# Side-chain swaps in a nanobody against a Halorubrum HTH domain-containing protein

The target is an HTH domain-containing protein from Halorubrum.

Target sequence: MSDTRQNFLTVLTSIAVWTEEQRRGFTVSELAEHTYGVSERTVRRCVRDLQQDGFVKKREDGLYYPLMTIQPSIFHP

Starting nanobody, numbered sequentially along the chain: QVQLQESGGGLVQAGGSLRLSCAASGSIDSNYVATWYRQAPGKQREWVATMFDDGSPKYASSVEGRFTLSRDNAKNTVYLQMNSLKPEDTAVYYCNLLYGRTFYWGQGTQVTVSS

All structures and effects described here are predictions from a structural model, plausible but untested by experiment.

## Round 1: phenylalanine 103 to tyrosine

The swap adds a hydroxyl to Phe103 in the binder's CDR3 loop. The starting design has no reliable placement on the target, so the old ring has no assignable partners. The change is predicted to impair binding, and the starting design remains the current lead. The variant cannot be placed reliably either, leaving the loss unexplained.

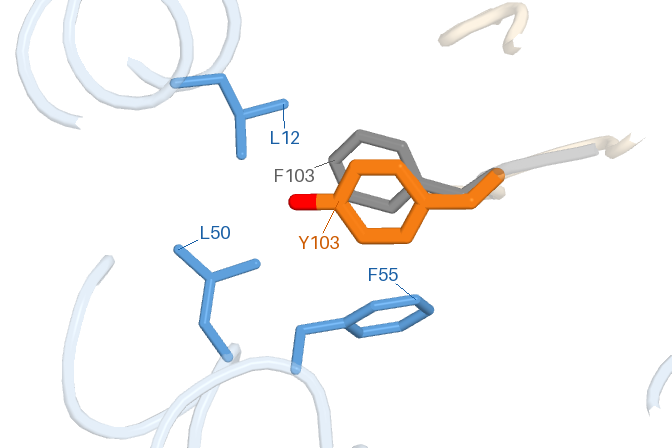
Phenylalanine 103 to tyrosine, with the old side chain in gray, the new one in orange and target Leu12, Leu50 and Phe55 in blue. The close-ups each come from a single predicted structure, whose polar contacts are dashed; the discussion ignores those that don't recur across predictions.

## Round 2: alanine 34 to serine and threonine 35 to serine

Two adjacent CDR1 residues, whose contacts are likewise undefined, become serine. Together the swaps are predicted to improve binding, and this variant becomes the current lead. The binder now adopts a definite position, with Ser35 grazing Thr13 on a target helix and Ser34 making no consistent contact. The smaller side chain at 35 may fit better there, but neither swap can be credited alone.

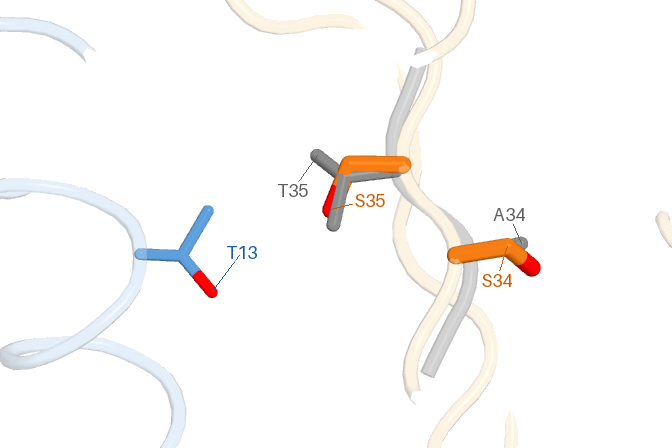
Alanine 34 to serine and threonine 35 to serine, with target Thr13.

## Round 3: arginine 101 to asparagine

In CDR3, Arg101 lies against target Phe55 and hydrogen bonds to the backbone of target Gly54, while its own backbone pairs with target Thr69. Asparagine here is predicted to impair binding severely. No dependable binding mode remains, perhaps because the short amide cannot both cover the aromatic ring and reach the loop backbone.

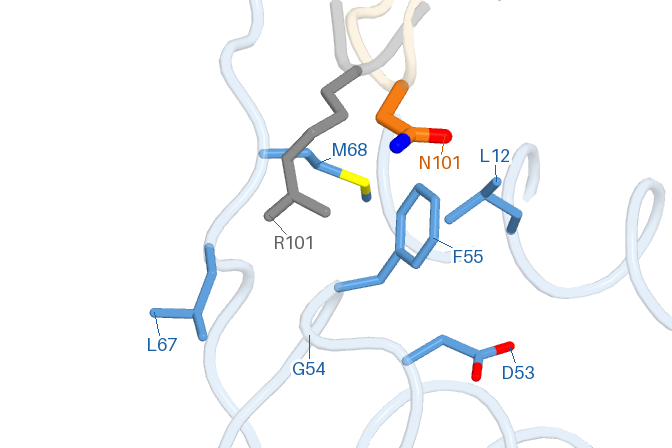
Arginine 101 to asparagine, with target Asp53, Gly54 and Phe55.

## Round 4: arginine 101 to phenylalanine

The same arginine, with its contacts to target Gly54, Phe55 and Thr69, gives way to an aromatic ring. The model predicts greatly impaired binding and cannot settle on a complex. Phenylalanine offers packing surface but no side-chain hydrogen bond donor, which suggests that this site needs a polar tip as well as length.

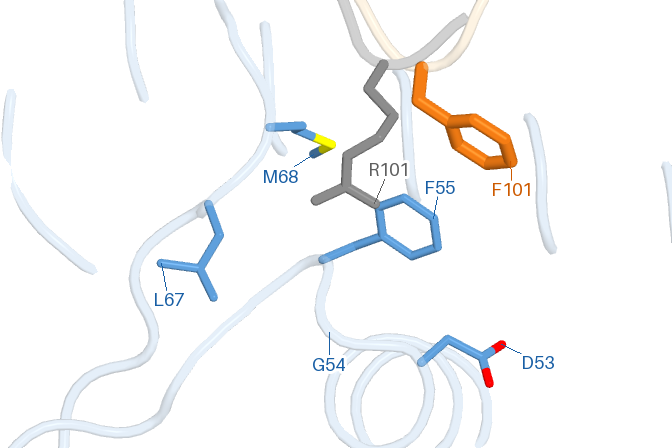
Arginine 101 to phenylalanine, with target Gly54, Phe55 and Leu67.

## Round 5: phenylalanine 52 to tyrosine

Phe52 in CDR2 rests against target Met1, Gln6 and Leu9. Adding a hydroxyl is predicted to improve binding, and the swap joins the current lead. Tyr52 keeps those contacts and gains a hydrogen bond to target Thr10. The likely benefit is that it reaches a polar group on the helix without sacrificing the ring's fit.

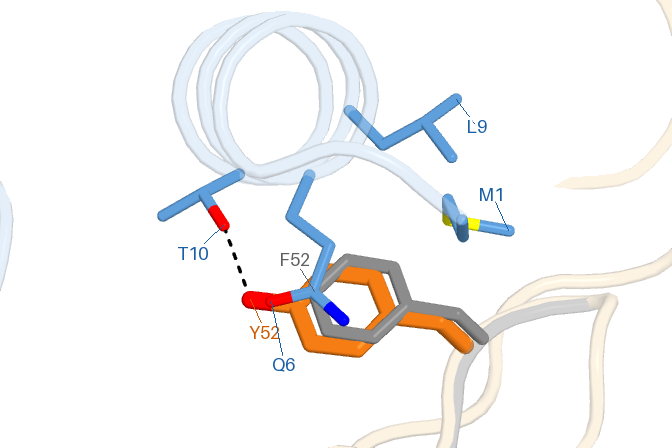
Phenylalanine 52 to tyrosine, with target Met1, Gln6, Leu9 and Thr10.

## Round 6: leucine 98 to glutamine

Leu98 in CDR3 makes a hydrophobic contact with target Leu12. With glutamine in its place, predicted binding is strongly impaired, and the binder's position becomes uncertain. An amide set against leucine would probably shed water without finding replacement hydrogen bonds.

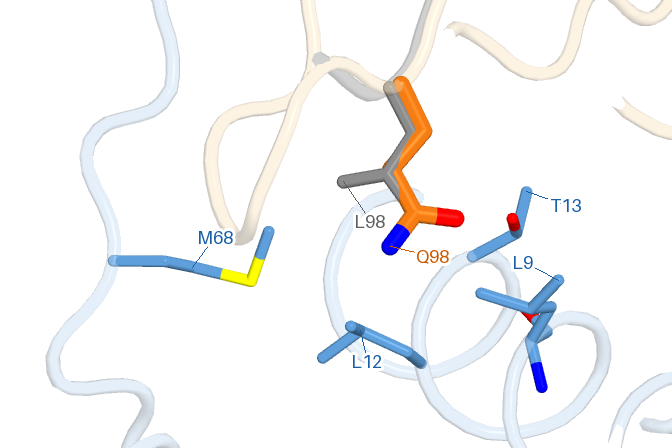
Leucine 98 to glutamine, with target Leu9, Leu12, Thr13 and Met68.

## Round 7: phenylalanine 103 to alanine

In the current lead, Phe103 nestles among target Thr13, Ala16, Val17 and Ile70, and its backbone pairs with the target strand at Thr69 and Gln71. Trimming it to alanine is predicted to impair binding sharply. The complex is no longer well defined. Since alanine could still make the backbone bonds, the loss probably reflects the space vacated between helix and strand.

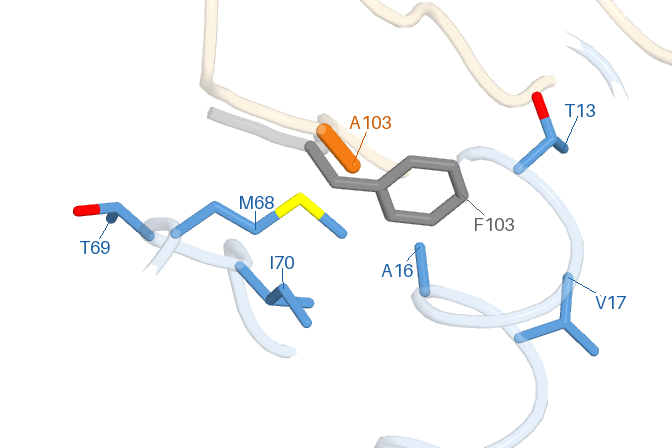
Phenylalanine 103 to alanine, with target Thr13, Ala16, Val17 and Ile70.

## Round 8: asparagine 96 to leucine

Asn96, at the base of CDR3, only brushes target Thr13 and Val17. Leucine, similar in size but nonpolar, is predicted to impair binding by a wide margin. The variant finds no convincing placement. Such light contacts do not explain so large an effect, though the amide may help shape the loop.

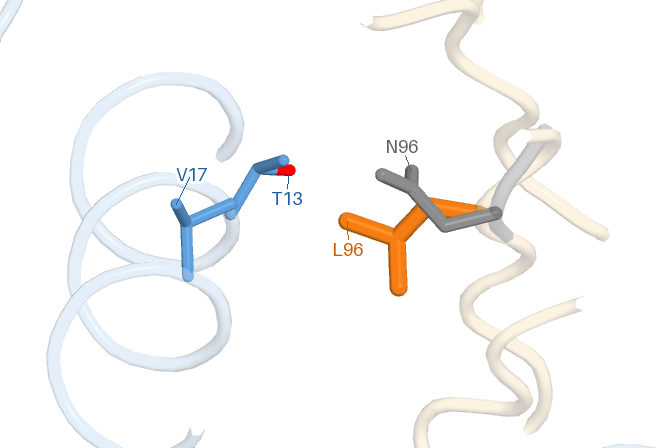
Asparagine 96 to leucine, with target Thr13 and Val17.

## Round 9: valine 33 to leucine and tyrosine 104 to aspartate

Val33 in CDR1 contacts target Leu9, and Tyr104 in CDR3 leans on target Gln71. Swapping both is predicted to impair binding heavily, and no reliable interface emerges. Leucine might crowd the helix, or aspartate might put an unfavorable charge beside the strand, but their effects cannot be separated.

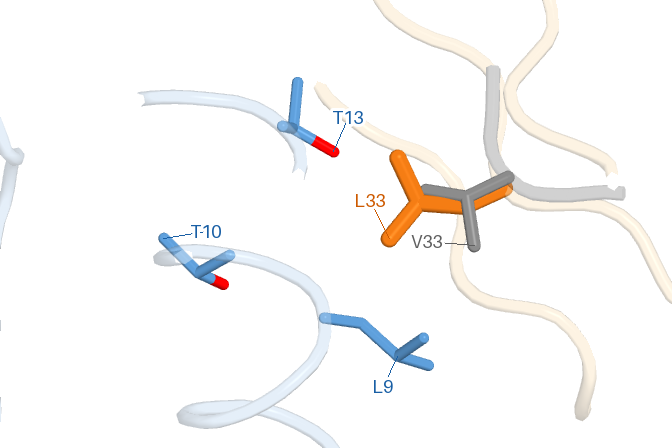
Valine 33 to leucine, with target Leu9, Thr10 and Thr13.

## Round 10: phenylalanine 103 to tryptophan

This swap enlarges the ring that sits among target Thr13, Ala16, Val17 and Ile70. The prediction is a major impairment of binding, with the nanobody's orientation unresolved. Taken with the alanine and tyrosine results, this suggests a pocket closely matched to a plain phenyl ring.

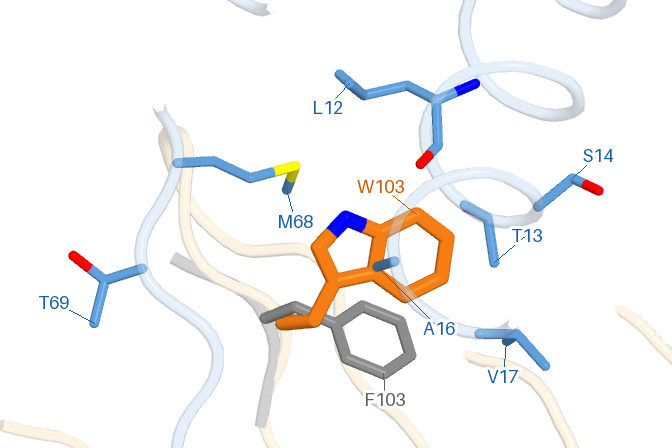
Phenylalanine 103 to tryptophan, with target Leu12, Thr13, Ala16 and Val17.

## Round 11: aspartate 54 to methionine

Asp54 in CDR2 touches target Met1 and hydrogen bonds to its backbone. Methionine is predicted to impair binding greatly, leaving no trustworthy contacts to inspect. A short, negatively charged side chain may suit the target's amino terminus better than a long nonpolar one.

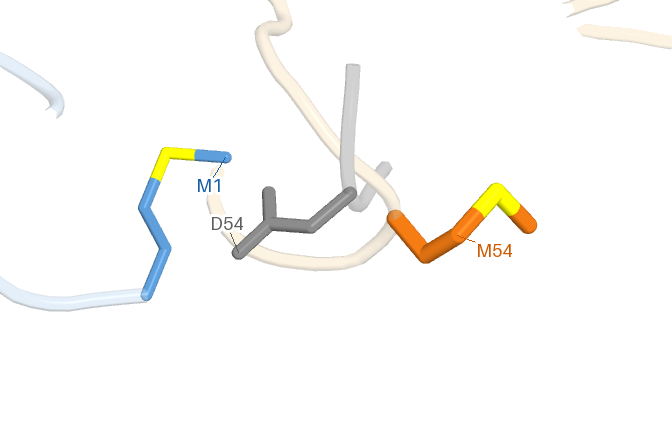
Aspartate 54 to methionine, with target Met1.

## Round 12: tyrosine 52 to arginine

Tyr52 covers target Met1, Gln6 and Leu9 and hydrogen bonds to Thr10. When arginine replaces it, binding is expected to be severely impaired. The binder loses its defined position. Arginine can donate hydrogen bonds, but it probably cannot reproduce the rigid, uncharged surface that tyrosine and phenylalanine share.

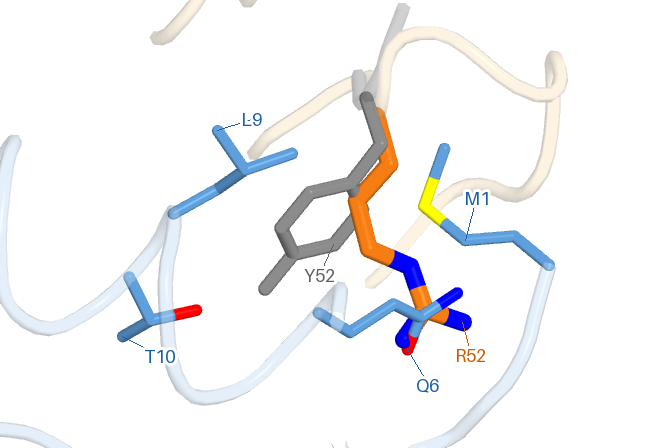
Tyrosine 52 to arginine, with target Met1, Gln6, Leu9 and Thr10.

## Round 13: aspartate 54 to leucine and arginine 101 to phenylalanine

Binder Asp54 hydrogen bonds to the backbone of target Met1. Binder Arg101 now reaches the backbone of target Asp53, in addition to Gly54, Phe55 and Thr69. Making both binder residues hydrophobic is predicted to impair binding strongly, and the model finds no clear arrangement. The phenylalanine swap was damaging alone in round 4, so leucine's share is unknown.

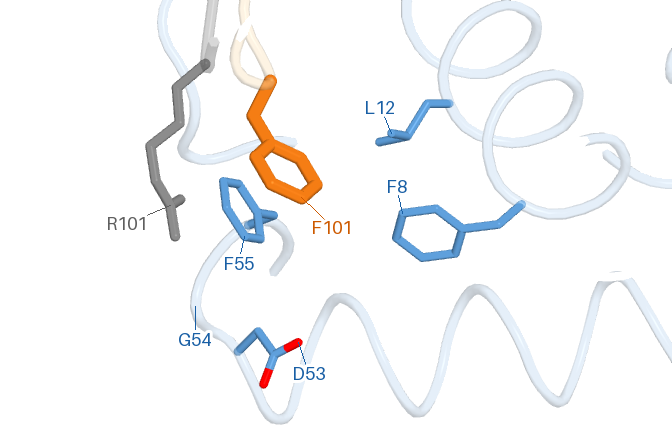
Arginine 101 to phenylalanine, with target Asp53, Gly54 and Phe55.

## Round 14: serine 35 to tyrosine

Ser35 makes only glancing contact with target Thr13. A tyrosine at this position is predicted to impair binding severely. Yet the new residue presses against Thr13 and hydrogen bonds to it, and binder Arg45 gains a backbone hydrogen bond to target Glu21. These added contacts do not account for the loss, although the bulky ring may strain the surrounding fit.

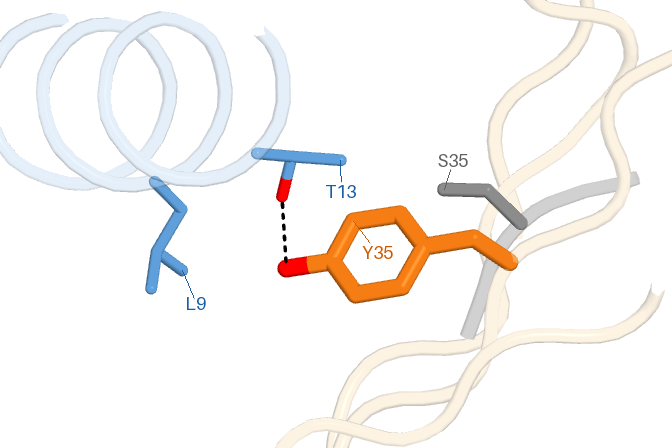
Serine 35 to tyrosine, with target Leu9 and Thr13.

## Round 15: serine 35 to threonine and leucine 98 to histidine

Ser35, just within reach of target Thr13, reverts to threonine, while Leu98, the partner of target Leu12, becomes histidine. Predicted binding is greatly impaired, and the complex becomes ill defined. Extra bulk at 35 and polarity at 98 are both plausible causes, and this round does not distinguish them.

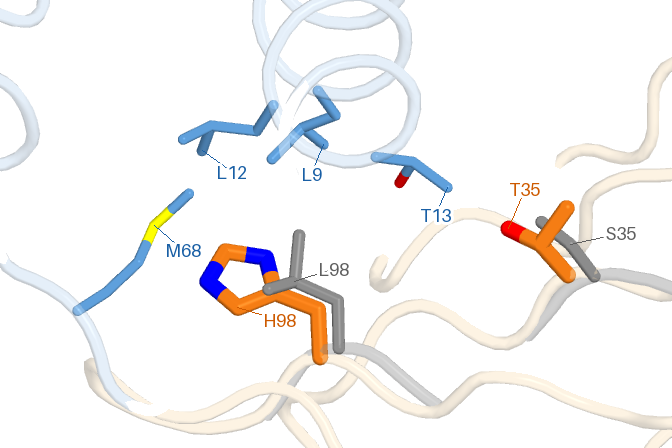
Serine 35 to threonine and leucine 98 to histidine, with target Leu9, Leu12, Thr13 and Met68.

## Round 16: tyrosine 104 to valine

Tyr104 lies against Gln71 on the target strand. The smaller valine is predicted to improve binding and is carried into the current lead. It touches the same glutamine, so no new partner explains the gain. Valine favors extended backbones and may steady the stretch of CDR3 that pairs with the strand.

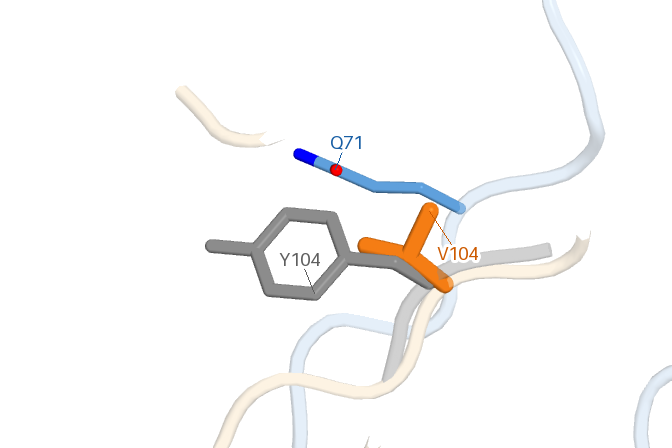
Tyrosine 104 to valine, with target Gln71.

## Round 17: aspartate 53 to glutamine

The binder's Asp53, in CDR2, forms a salt bridge with target Arg5. Neutral glutamine is predicted to impair binding sharply. It still hydrogen bonds to Arg5, but the nanobody shifts. Binder Tyr37 moves from target Val17 to Thr13, and binder Arg45 trades its salt bridge with target Glu20 for contact with Val17. Binder Trp47 leaves target Tyr36, while binder Gln44 gains a hydrogen bond to the backbone of target Glu33. The original charge pair probably helps hold the whole interface in register.

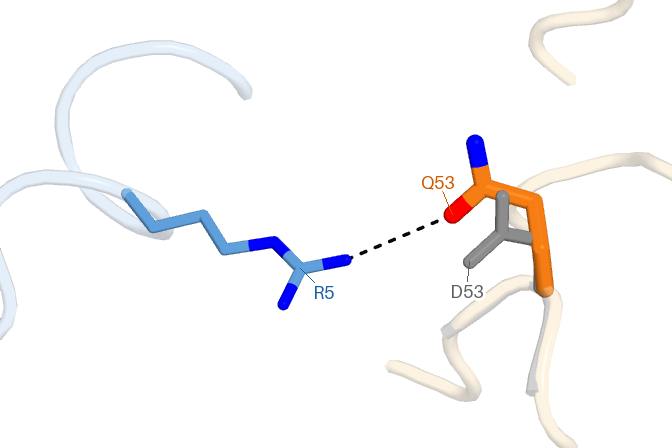
Binder aspartate 53 to glutamine, with target Arg5.

## Round 18: aspartate 54 to tryptophan and phenylalanine 103 to methionine

In the current lead, Asp54 touches target Met1, and Phe103 fits against target Ala16, Val17 and Ile70. The double swap is predicted to impair binding heavily. Trp54 lies against target Arg5 instead, and binder Trp105 gains a hydrogen bond to target Glu20. Met103 preserves the backbone pairing with target Thr69 and Gln71 and touches Thr13 and Ala16, but loses Val17 and Ile70. Poorer filling of that pocket may contribute, though either swap could be responsible.

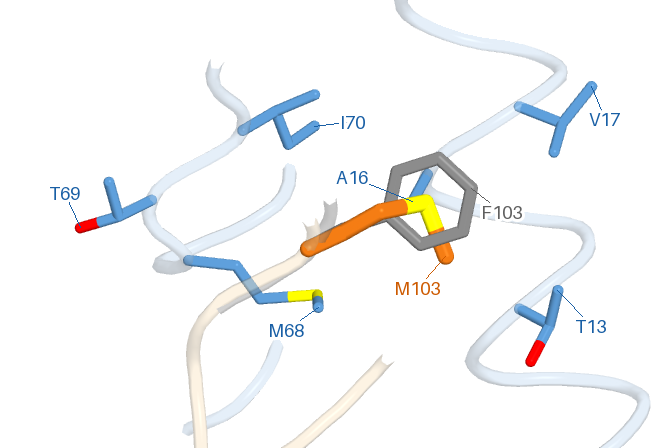
Phenylalanine 103 to methionine, with target Thr13, Ala16, Val17 and Ile70.

## Round 19: aspartate 53 to asparagine and phenylalanine 103 to glutamate

Binder Asp53, paired with target Arg5, loses its charge, while position 103, beside target Ala16, Val17 and Ile70, acquires one. A large impairment of binding is predicted, with no credible docking arrangement. Losing a salt bridge and burying a carboxylate could each be costly, but neither is isolated here.

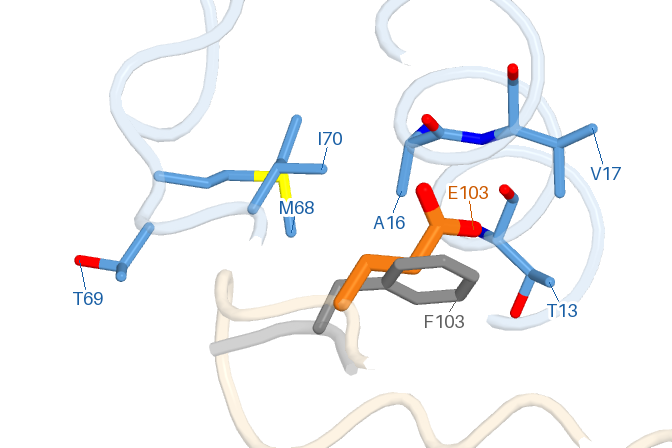
Phenylalanine 103 to glutamate, with target Thr13, Ala16, Val17 and Ile70.

## The resulting design and the target's preferences

The best design is the lead from round 16. It combines alanine 34 to serine, threonine 35 to serine, phenylalanine 52 to tyrosine and tyrosine 104 to valine. It is predicted to bind far better than the starting nanobody, although its interface is modelled with only moderate confidence.

Final sequence: QVQLQESGGGLVQAGGSLRLSCAASGSIDSNYVSSWYRQAPGKQREWVATMYDDGSPKYASSVEGRFTLSRDNAKNTVYLQMNSLKPEDTAVYYCNLLYGRTFVWGQGTQVTVSS

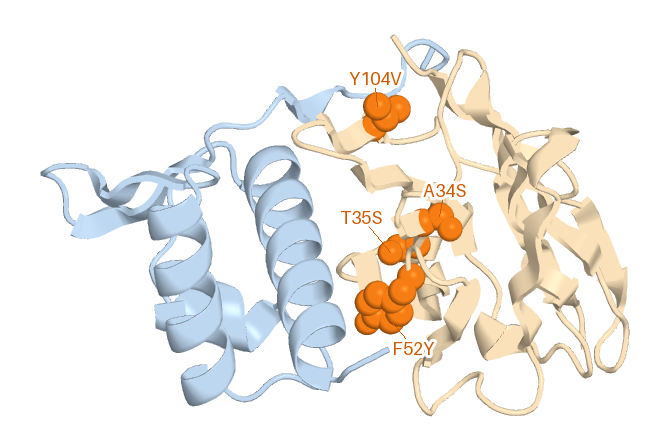
The final complex, with the target in pale blue, the binder in pale orange and side chains that differ from the start as orange spheres.

The predictions favor a CDR3 that pairs its backbone with the target strand at Thr69 and Gln71 and sets hydrophobic side chains against the neighboring helix. Phenylalanine at 103 suits the pocket formed by target Ala16, Val17 and Ile70, and leucine at 98 suits target Leu12. Position 101 favors arginine, which can lie along target Phe55 and donate hydrogen bonds to the nearby backbone. At 104, compact valine is preferred to tyrosine.

Near the target's amino terminus, the favored CDR2 has tyrosine at 52 to cover target Leu9 and hydrogen bond to Thr10, aspartate at 53 to pair with target Arg5, and aspartate at 54 beside target Met1. Facing target Thr13, the small polar Ser35 and Asn96 are preferred despite their light contacts. Binder Val33 also meets target Leu9, and the framework extends the interface through Tyr37 and Trp105 on target Val17, Trp47 on target Tyr36, and Arg45 with target Glu20 and Glu21, though none of these is tested individually.

The predictions argue against resizing the ring at 103, adding polarity at 98 or 103, replacing the ring at 52, neutralizing 53, enlarging 35, or making 54, 96 or 101 hydrophobic. Overall, they favor swaps that preserve the existing packing and charge pairs over bulkier ones that merely add contacts.